Biochemist: The site on bacterial ribosomal protein bL21 mixes greasy strand side chains with charged ones and exposed backbone. How does a nanobody cover the first while satisfying the polar groups? The target is MYAVIETGGKQYRVSPGDTIVVETLAGDAGAAVEFDKVLAIGKDDGELVVGKDVAGAKVKGSIKGHDRAPKILVFKFKRKKQYKKTIGHRQNQTSVTIAEILA

The starting nanobody, numbered sequentially rather than by an antibody scheme, is QVQLQESGGGLVQAGGSLRLSCAVSGSSSLPDLMGWYRQAPGKQREFVASIFSGGITDYRDSVKGRFTISRDNAKNTVYLQMNSLKPEDTAVYYCNAVDYSSSSAADSDKYWGQGTQVTVSS

Structure prediction before any mutation:
Amino acid sequence: MYAVIETGGKQYRVSPGDTIVVETLAGDAGAAVEFDKVLAIGKDDGELVVGKDVAGAKVKGSIKGHDRAPKILVFKFKRKKQYKKTIGHRQNQTSVTIAEILA
Amino acid sequence: QVQLQESGGGLVQAGGSLRLSCAVSGSSSLPDLMGWYRQAPGKQREFVASIFSGGITDYRDSVKGRFTISRDNAKNTVYLQMNSLKPEDTAVYYCNAVDYSSSSAADSDKYWGQGTQVTVSS
């Protein structure tokens, strides 16, 4: 059984035991988190539950930790010397371990 | 009103290929979730494949590796490429759309096409 959730404007396919990396969330490592925006549930019989049929579904997990994303060079059209900050850009992110899908 | 029109069905020999198309009208963009379902005579409609606006895809186990779903946002069209077809794939194939633009699953809208027949001969 898996779920497709949306958080931080991005979509994730998750199953119990998975670790996903999402936009930064509040809370210390071990803190409980809940994702309420569930878009679909894939059942073990091969069927997909979507739309109104997933209303009220939730995905529970816990924060594994927070980290900065790998260094990313900002690719802009302007490569001229007038661009002051050419050092890689890092974005904060949160690792979440998925515990259960509440359908 | 969103409307879905399937095309590309037909008769094909086992091992052959078909490409189904689902054209979406009545909307300026493809709905958030597009999918294909199929119904063989005397059976319930079953999930085949889905694709989300963010690119997540999923497939029924019996079609993994043979079928590929894709979307073309510029043409408002979803495709199902079906390779290595088997007689068991014989069914009417329906395009499905789910629009979550109202922000919750409770308020989502579902749309269905009229179906296209796929017949795989042995």

Structural biologist: Every structure and binding effect here is computed, not measured. Each round is compared with the working design, the best so far.

Biochemist: Can I order p.Gly54Tyr/p.Ser103Gln without worrying about losing binding?

Structural biologist: No, predicted binding drops sharply. Originally, the binder's CDR2 Gly54 hydrogen-bonds through its backbone to target Gln11, and CDR3 Ser103 grazes target Lys37. The variant has no reliable pose, and I can't separate the replacements.

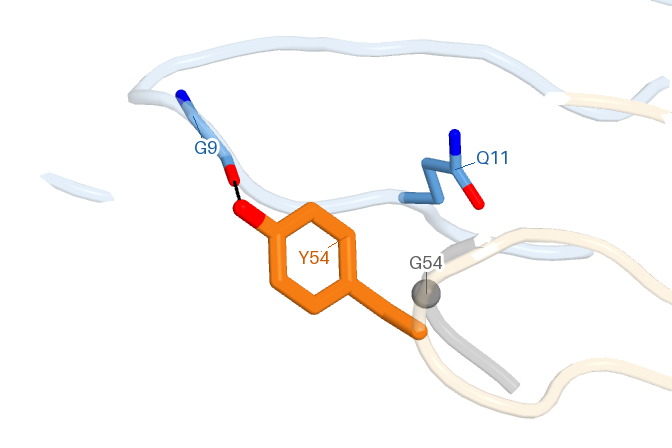
Binder p.Gly54Tyr near target Gly9 and Gln11, with the old side chain gray, the new one orange and target residues blue. The close-ups each come from a single predicted structure, whose polar contacts are dashed; only those that persist from model to model count as bonds in the text.

Biochemist: Is p.Ser53Phe/p.Ser103Pro a weaker or stronger partner?

Structural biologist: Much weaker, the prediction suggests. The binder's CDR2 Ser53 only brushes target Gln11, and Ser103 is similarly peripheral, yet no convincing complex forms. Phenylalanine's bulk or proline's rigidity could be responsible.

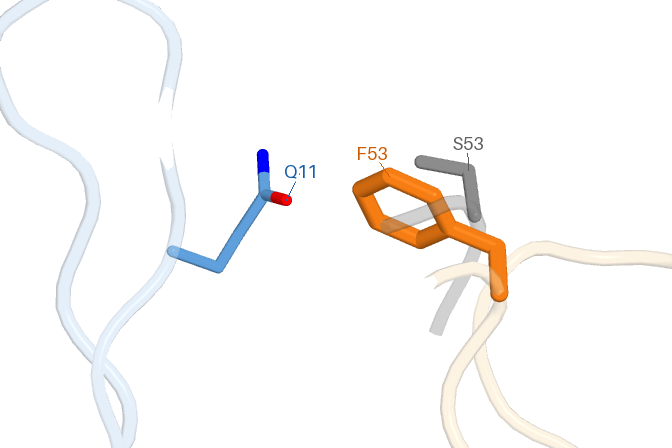
Binder p.Ser53Phe beside target Gln11.

Biochemist: Would you expect p.Ile56Leu/p.Ala106Gly to destabilise the complex?

Structural biologist: Yes, it is predicted to be less stable. The binder's CDR2 Ile56 rests against target Val4, Gln11, Tyr12 and Arg13; leucine, branching differently, keeps only Val4 and Arg13. In CDR3, glycine gives up Ala106's light touch on target Lys52 and Ala55. Binder Tyr37 gains a hydrogen bond to target Leu48's backbone, but binder Phe52 loses target Ala40. Either replacement could contribute.

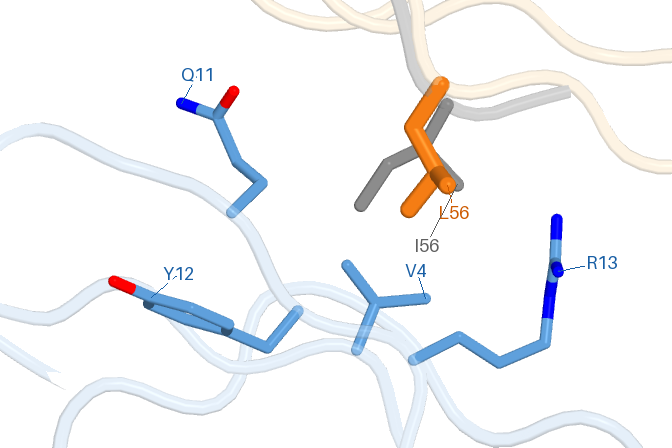
Binder p.Ile56Leu among target Val4, Gln11, Tyr12 and Arg13.

Biochemist: Is p.Gly54Pro a gain-of-affinity replacement?

Structural biologist: No, computed affinity falls steeply, and the pose is uncertain. Proline restricts the backbone and lacks an amide hydrogen, which could disrupt the CDR2 geometry that bonds to target Gln11.

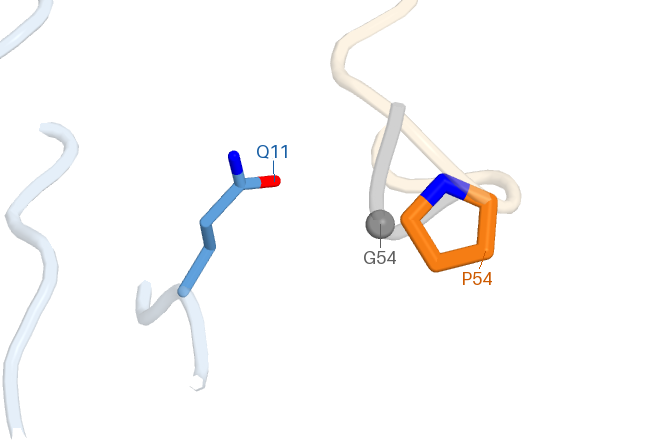
Binder p.Gly54Pro, laid onto the earlier pose, beside target Gln11.

Biochemist: Could p.Ile56Thr/p.Ser108Ile weaken the interaction?

Structural biologist: Yes, considerably, in the model. Threonine makes binder position 56 smaller and more polar beside target Val4. Isoleucine removes the hydroxyl of CDR3 Ser108, a residue that lies against target Gly51 and hydrogen-bonds to target Lys52's backbone. Either might matter, but no dependable pose emerges.

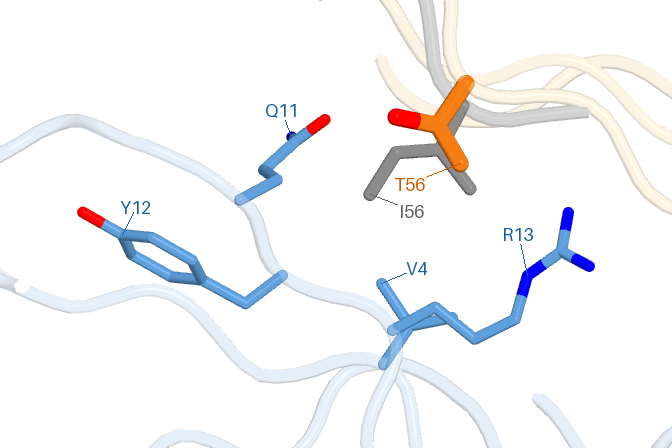
Binder p.Ile56Thr, laid onto the earlier pose, with target Val4, Gln11, Tyr12 and Arg13.

Biochemist: Can I order p.Ala106Val without sacrificing binding?

Structural biologist: No, binding is expected to drop. Binder Ala106 scarcely reaches target Lys52 and Ala55, so its contacts don't explain this. Branching may disturb CDR3, though the variant's placement is uncertain.

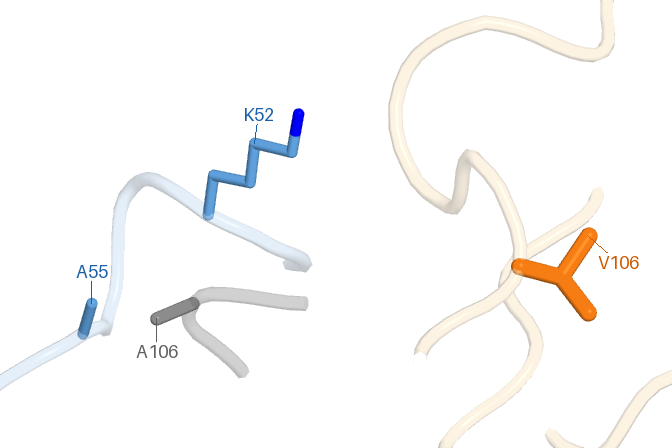
Binder p.Ala106Val, laid onto the earlier pose, near target Lys52 and Ala55.

Biochemist: Is p.Ser103His a weaker or stronger partner?

Structural biologist: Apparently neither, as modelled. Like serine, the binder's histidine merely skims target Lys37, so the ring adds no real contact. The starting sequence remains the working design.

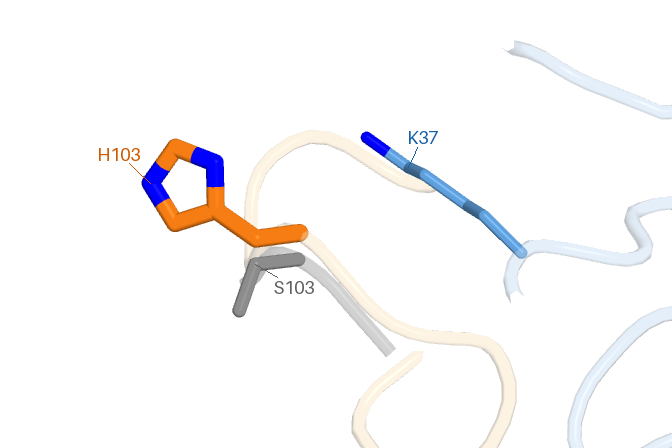
Binder p.Ser103His near target Lys37.

Biochemist: Would you expect p.Phe52Lys/p.Ala106Trp to destabilise the complex?

Structural biologist: Yes, severe destabilisation is predicted. The binder's CDR2 Phe52 covers target Val4, Gln11, Leu39 and Ala40, a mostly nonpolar patch where burying a charge should be costly. Tryptophan also adds bulk to CDR3, and with no credible pose I can't divide the blame.

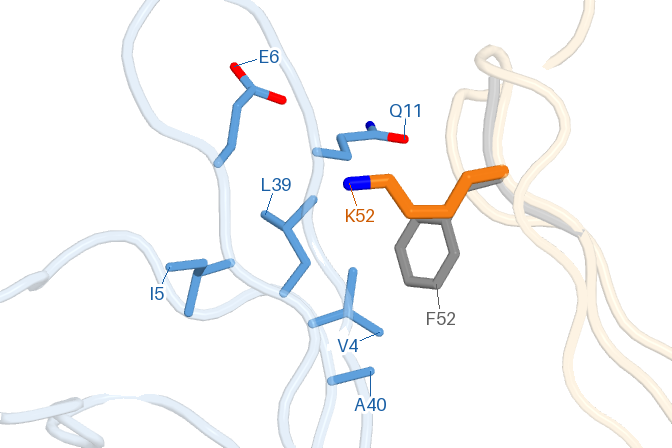
Binder p.Phe52Lys, laid onto the earlier pose, with target Val4, Ile5, Glu6, Gln11, Leu39 and Ala40.

Biochemist: Does p.Ser103Tyr gain affinity?

Structural biologist: No, predicted affinity is about unchanged. The tyrosine finds no lasting partner, and binder Ala105 loses its contact with target Val54. Together with histidine, this suggests binder position 103 contributes little.

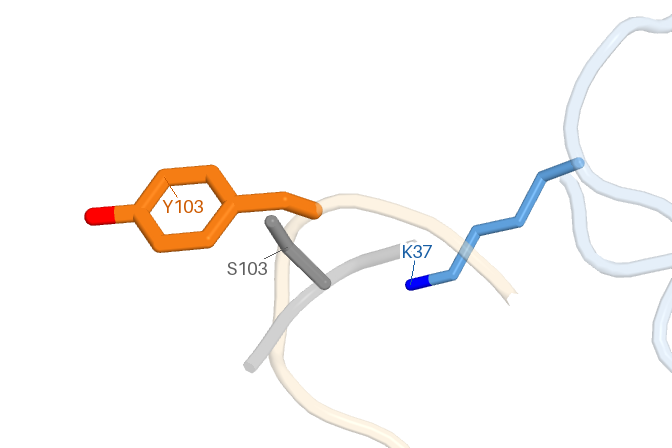
Binder p.Ser103Tyr with target Lys37.

Biochemist: Could p.Tyr100Phe/p.Ser108Glu weaken the interaction?

Structural biologist: Yes, the computed loss is large. The binder's CDR3 Tyr100 lies against target Leu39 and Gly51 and hydrogen-bonds to their backbones. Phenylalanine lacks its hydroxyl, while glutamate puts a longer, charged group at binder position 108. No trustworthy pose results, and neither replacement is isolated.

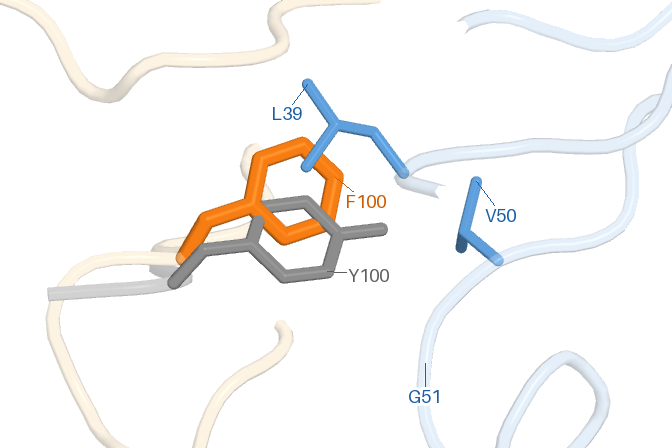
Binder p.Tyr100Phe with target Leu39, Val50 and Gly51.

Biochemist: Can I safely order p.Gly54Leu/p.Ala106Trp?

Structural biologist: No, modelled binding falls heavily. Both replacements enlarge small binder residues, one beside target Gln11 and one near target Lys52. Crowding is plausible at either, but the complex is too uncertain to tell.

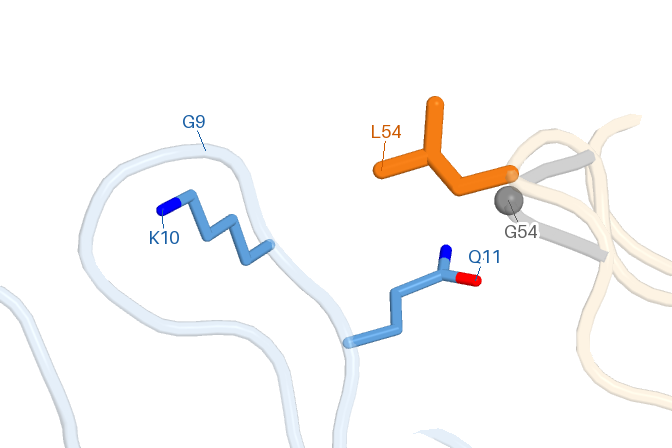
Binder p.Gly54Leu near target Gly9, Lys10 and Gln11.

Biochemist: Is p.Gly54Ser a weaker or stronger partner?

Structural biologist: Weaker, by prediction. Serine touches and hydrogen-bonds to target Gln11, in place of glycine's backbone bond. Since even this small side chain costs something, I infer that the loop favors glycine's conformational freedom or lack of bulk.

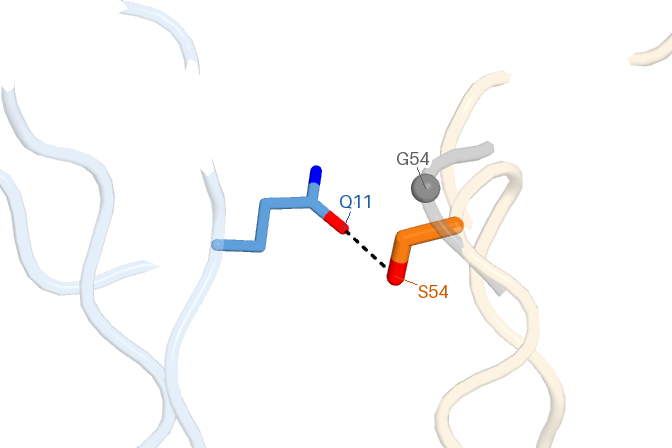
Binder p.Gly54Ser beside target Gln11.

Biochemist: Would you expect p.Asp58Asn to destabilise the complex?

Structural biologist: No, it is predicted to stabilise it. The binder's CDR2 Asp58 contacts target Tyr2 and Arg13, hydrogen-bonding to the tyrosine and forming a salt bridge with the arginine. Asparagine stays against Tyr2, without that hydrogen bond, and hydrogen-bonds to Arg13. The contacts alone don't explain the gain; perhaps a neutral amide sheds water more cheaply. This becomes the working design.

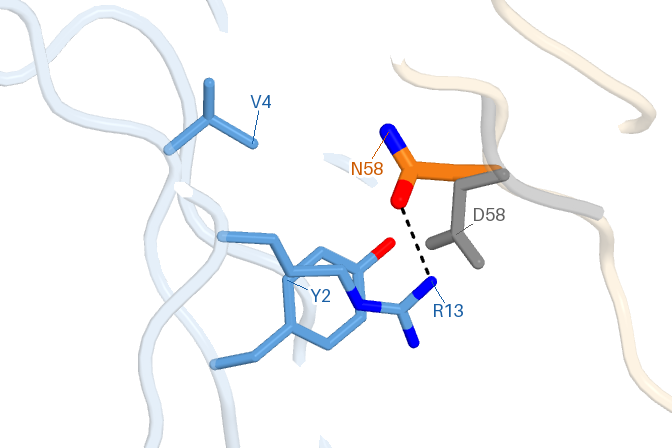
Binder p.Asp58Asn with target Tyr2, Val4 and Arg13.

Biochemist: Is p.Ile56Leu/p.Asn58His a gain-of-affinity change?

Structural biologist: No, it greatly reduces predicted affinity. The binder's leucine now holds target Gln11 and Tyr12 but loses Val4 and Arg13. Histidine touches target Tyr2 and Arg13, with its hydrogen bond going to Tyr2 instead of Arg13. Leucine covers less than isoleucine in both its variants, though it never appears alone.

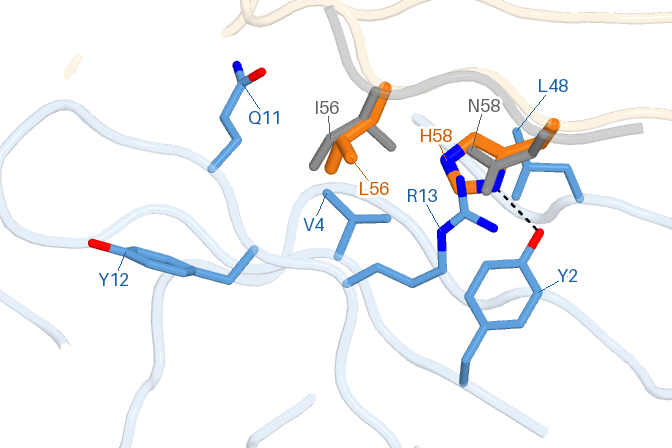
Binder p.Ile56Leu/p.Asn58His with target Tyr2, Val4, Gln11, Tyr12, Arg13 and Leu48.

Biochemist: Could p.Leu33Phe/p.Thr57Leu weaken the interaction?

Structural biologist: Unlikely; the model has it strengthening. The binder's CDR1 Leu33 meets only target Val50, whereas phenylalanine spans Leu48 too. CDR2 position 57 just grazes target Arg13 before and after. Elsewhere, binder Tyr37 gains a hydrogen bond to target Leu48's backbone, binder Asn58 bonds to target Tyr2, and binder Val98 reaches target Gly51. Wider hydrophobic coverage is a plausible cause, but the credit belongs to the pair. Both join Asn58 in the working design.

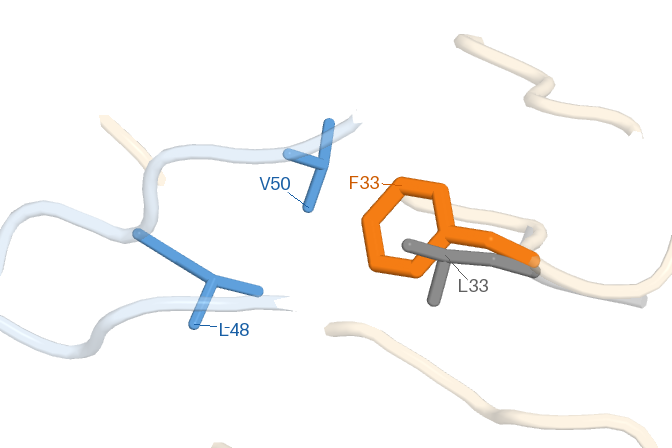
Binder p.Leu33Phe with target Leu48 and Val50.

Biochemist: Can I order p.Phe33Trp/p.Lys110Arg without risking binding?

Structural biologist: No, expect binding to drop. Tryptophan reaches the same target Leu48 and Val50 despite its size. In CDR3, arginine trades Lys110's salt bridge with target Asp53 for a hydrogen bond to target Val50's backbone. Binder Ser53 also loses a hydrogen bond the working design makes to target Gln11. Either replacement may be responsible.

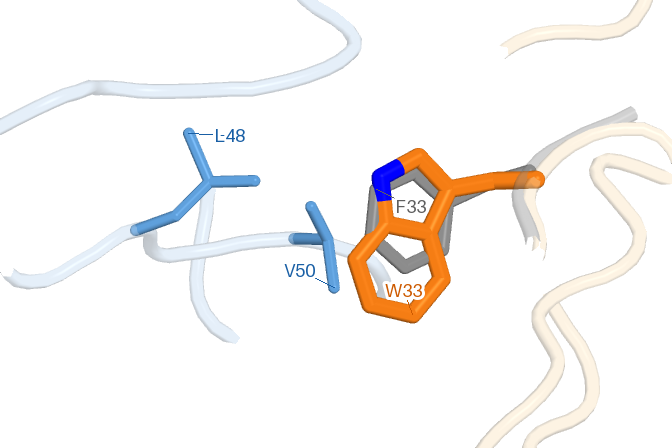
Binder p.Phe33Trp with target Leu48 and Val50.

Biochemist: Is p.Phe52Val a weaker or stronger partner?

Structural biologist: Far weaker, as computed. Valine keeps target Gln11 but loses Val4, Leu39 and Ala40, and binder Ile56 also lets go of target Val4. Hydrophobicity alone seems insufficient here without the ring's reach.

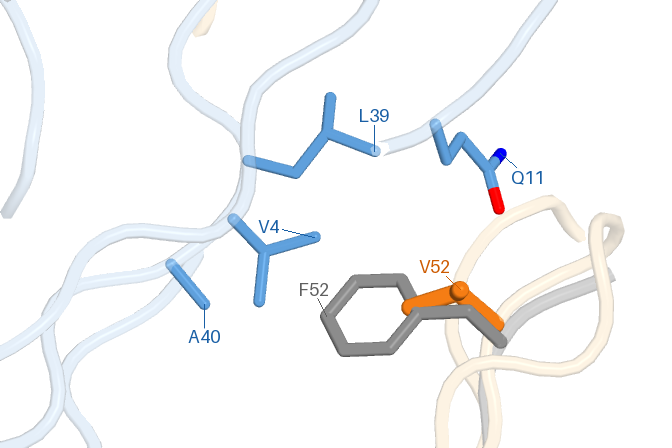
Binder p.Phe52Val with target Val4, Gln11, Leu39 and Ala40.

Biochemist: Which design comes out best?

Structural biologist: The one carrying p.Leu33Phe/p.Thr57Leu/p.Asp58Asn, predicted to bind far better than the start, with a confidently modelled interface. Its sequence is QVQLQESGGGLVQAGGSLRLSCAVSGSSSLPDFMGWYRQAPGKQREFVASIFSGGILNYRDSVKGRFTISRDNAKNTVYLQMNSLKPEDTAVYYCNAVDYSSSSAADSDKYWGQGTQVTVSS

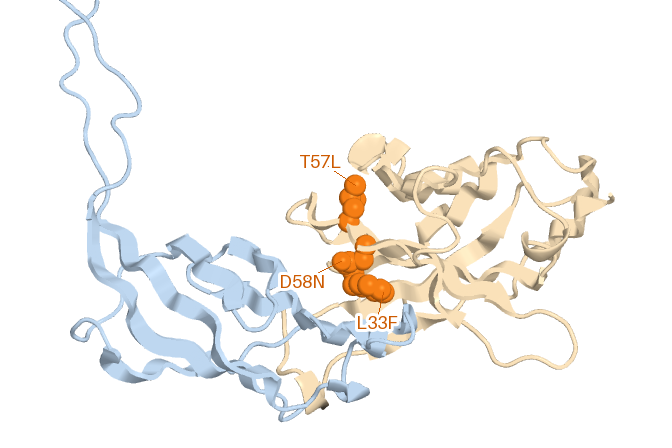
The final complex, with the target pale blue, the binder pale orange and side chains differing from the start as orange spheres.

Biochemist: So what does this target want from a binder?

Structural biologist: The predictions favor broad hydrophobic coverage of its strands: binder Phe52 over target Val4, Leu39 and Ala40, branched Ile56 alongside, and Phe33, introduced with Leu57, across target Leu48 and Val50. They prefer glycine at binder position 54, next to target Gln11, and neutral Asn58 against target Tyr2 and Arg13.

The best model also has binder Tyr37, Phe47 and Tyr100 making hydrogen bonds involving backbone, and salt bridges from binder Arg60 to target Glu47 and binder Lys110 to target Asp53, though none of these residues is varied alone. The predictions argue against shrinking binder Phe52, giving Gly54 a side chain or enlarging Ala106, and rings at position 103 bring no gain.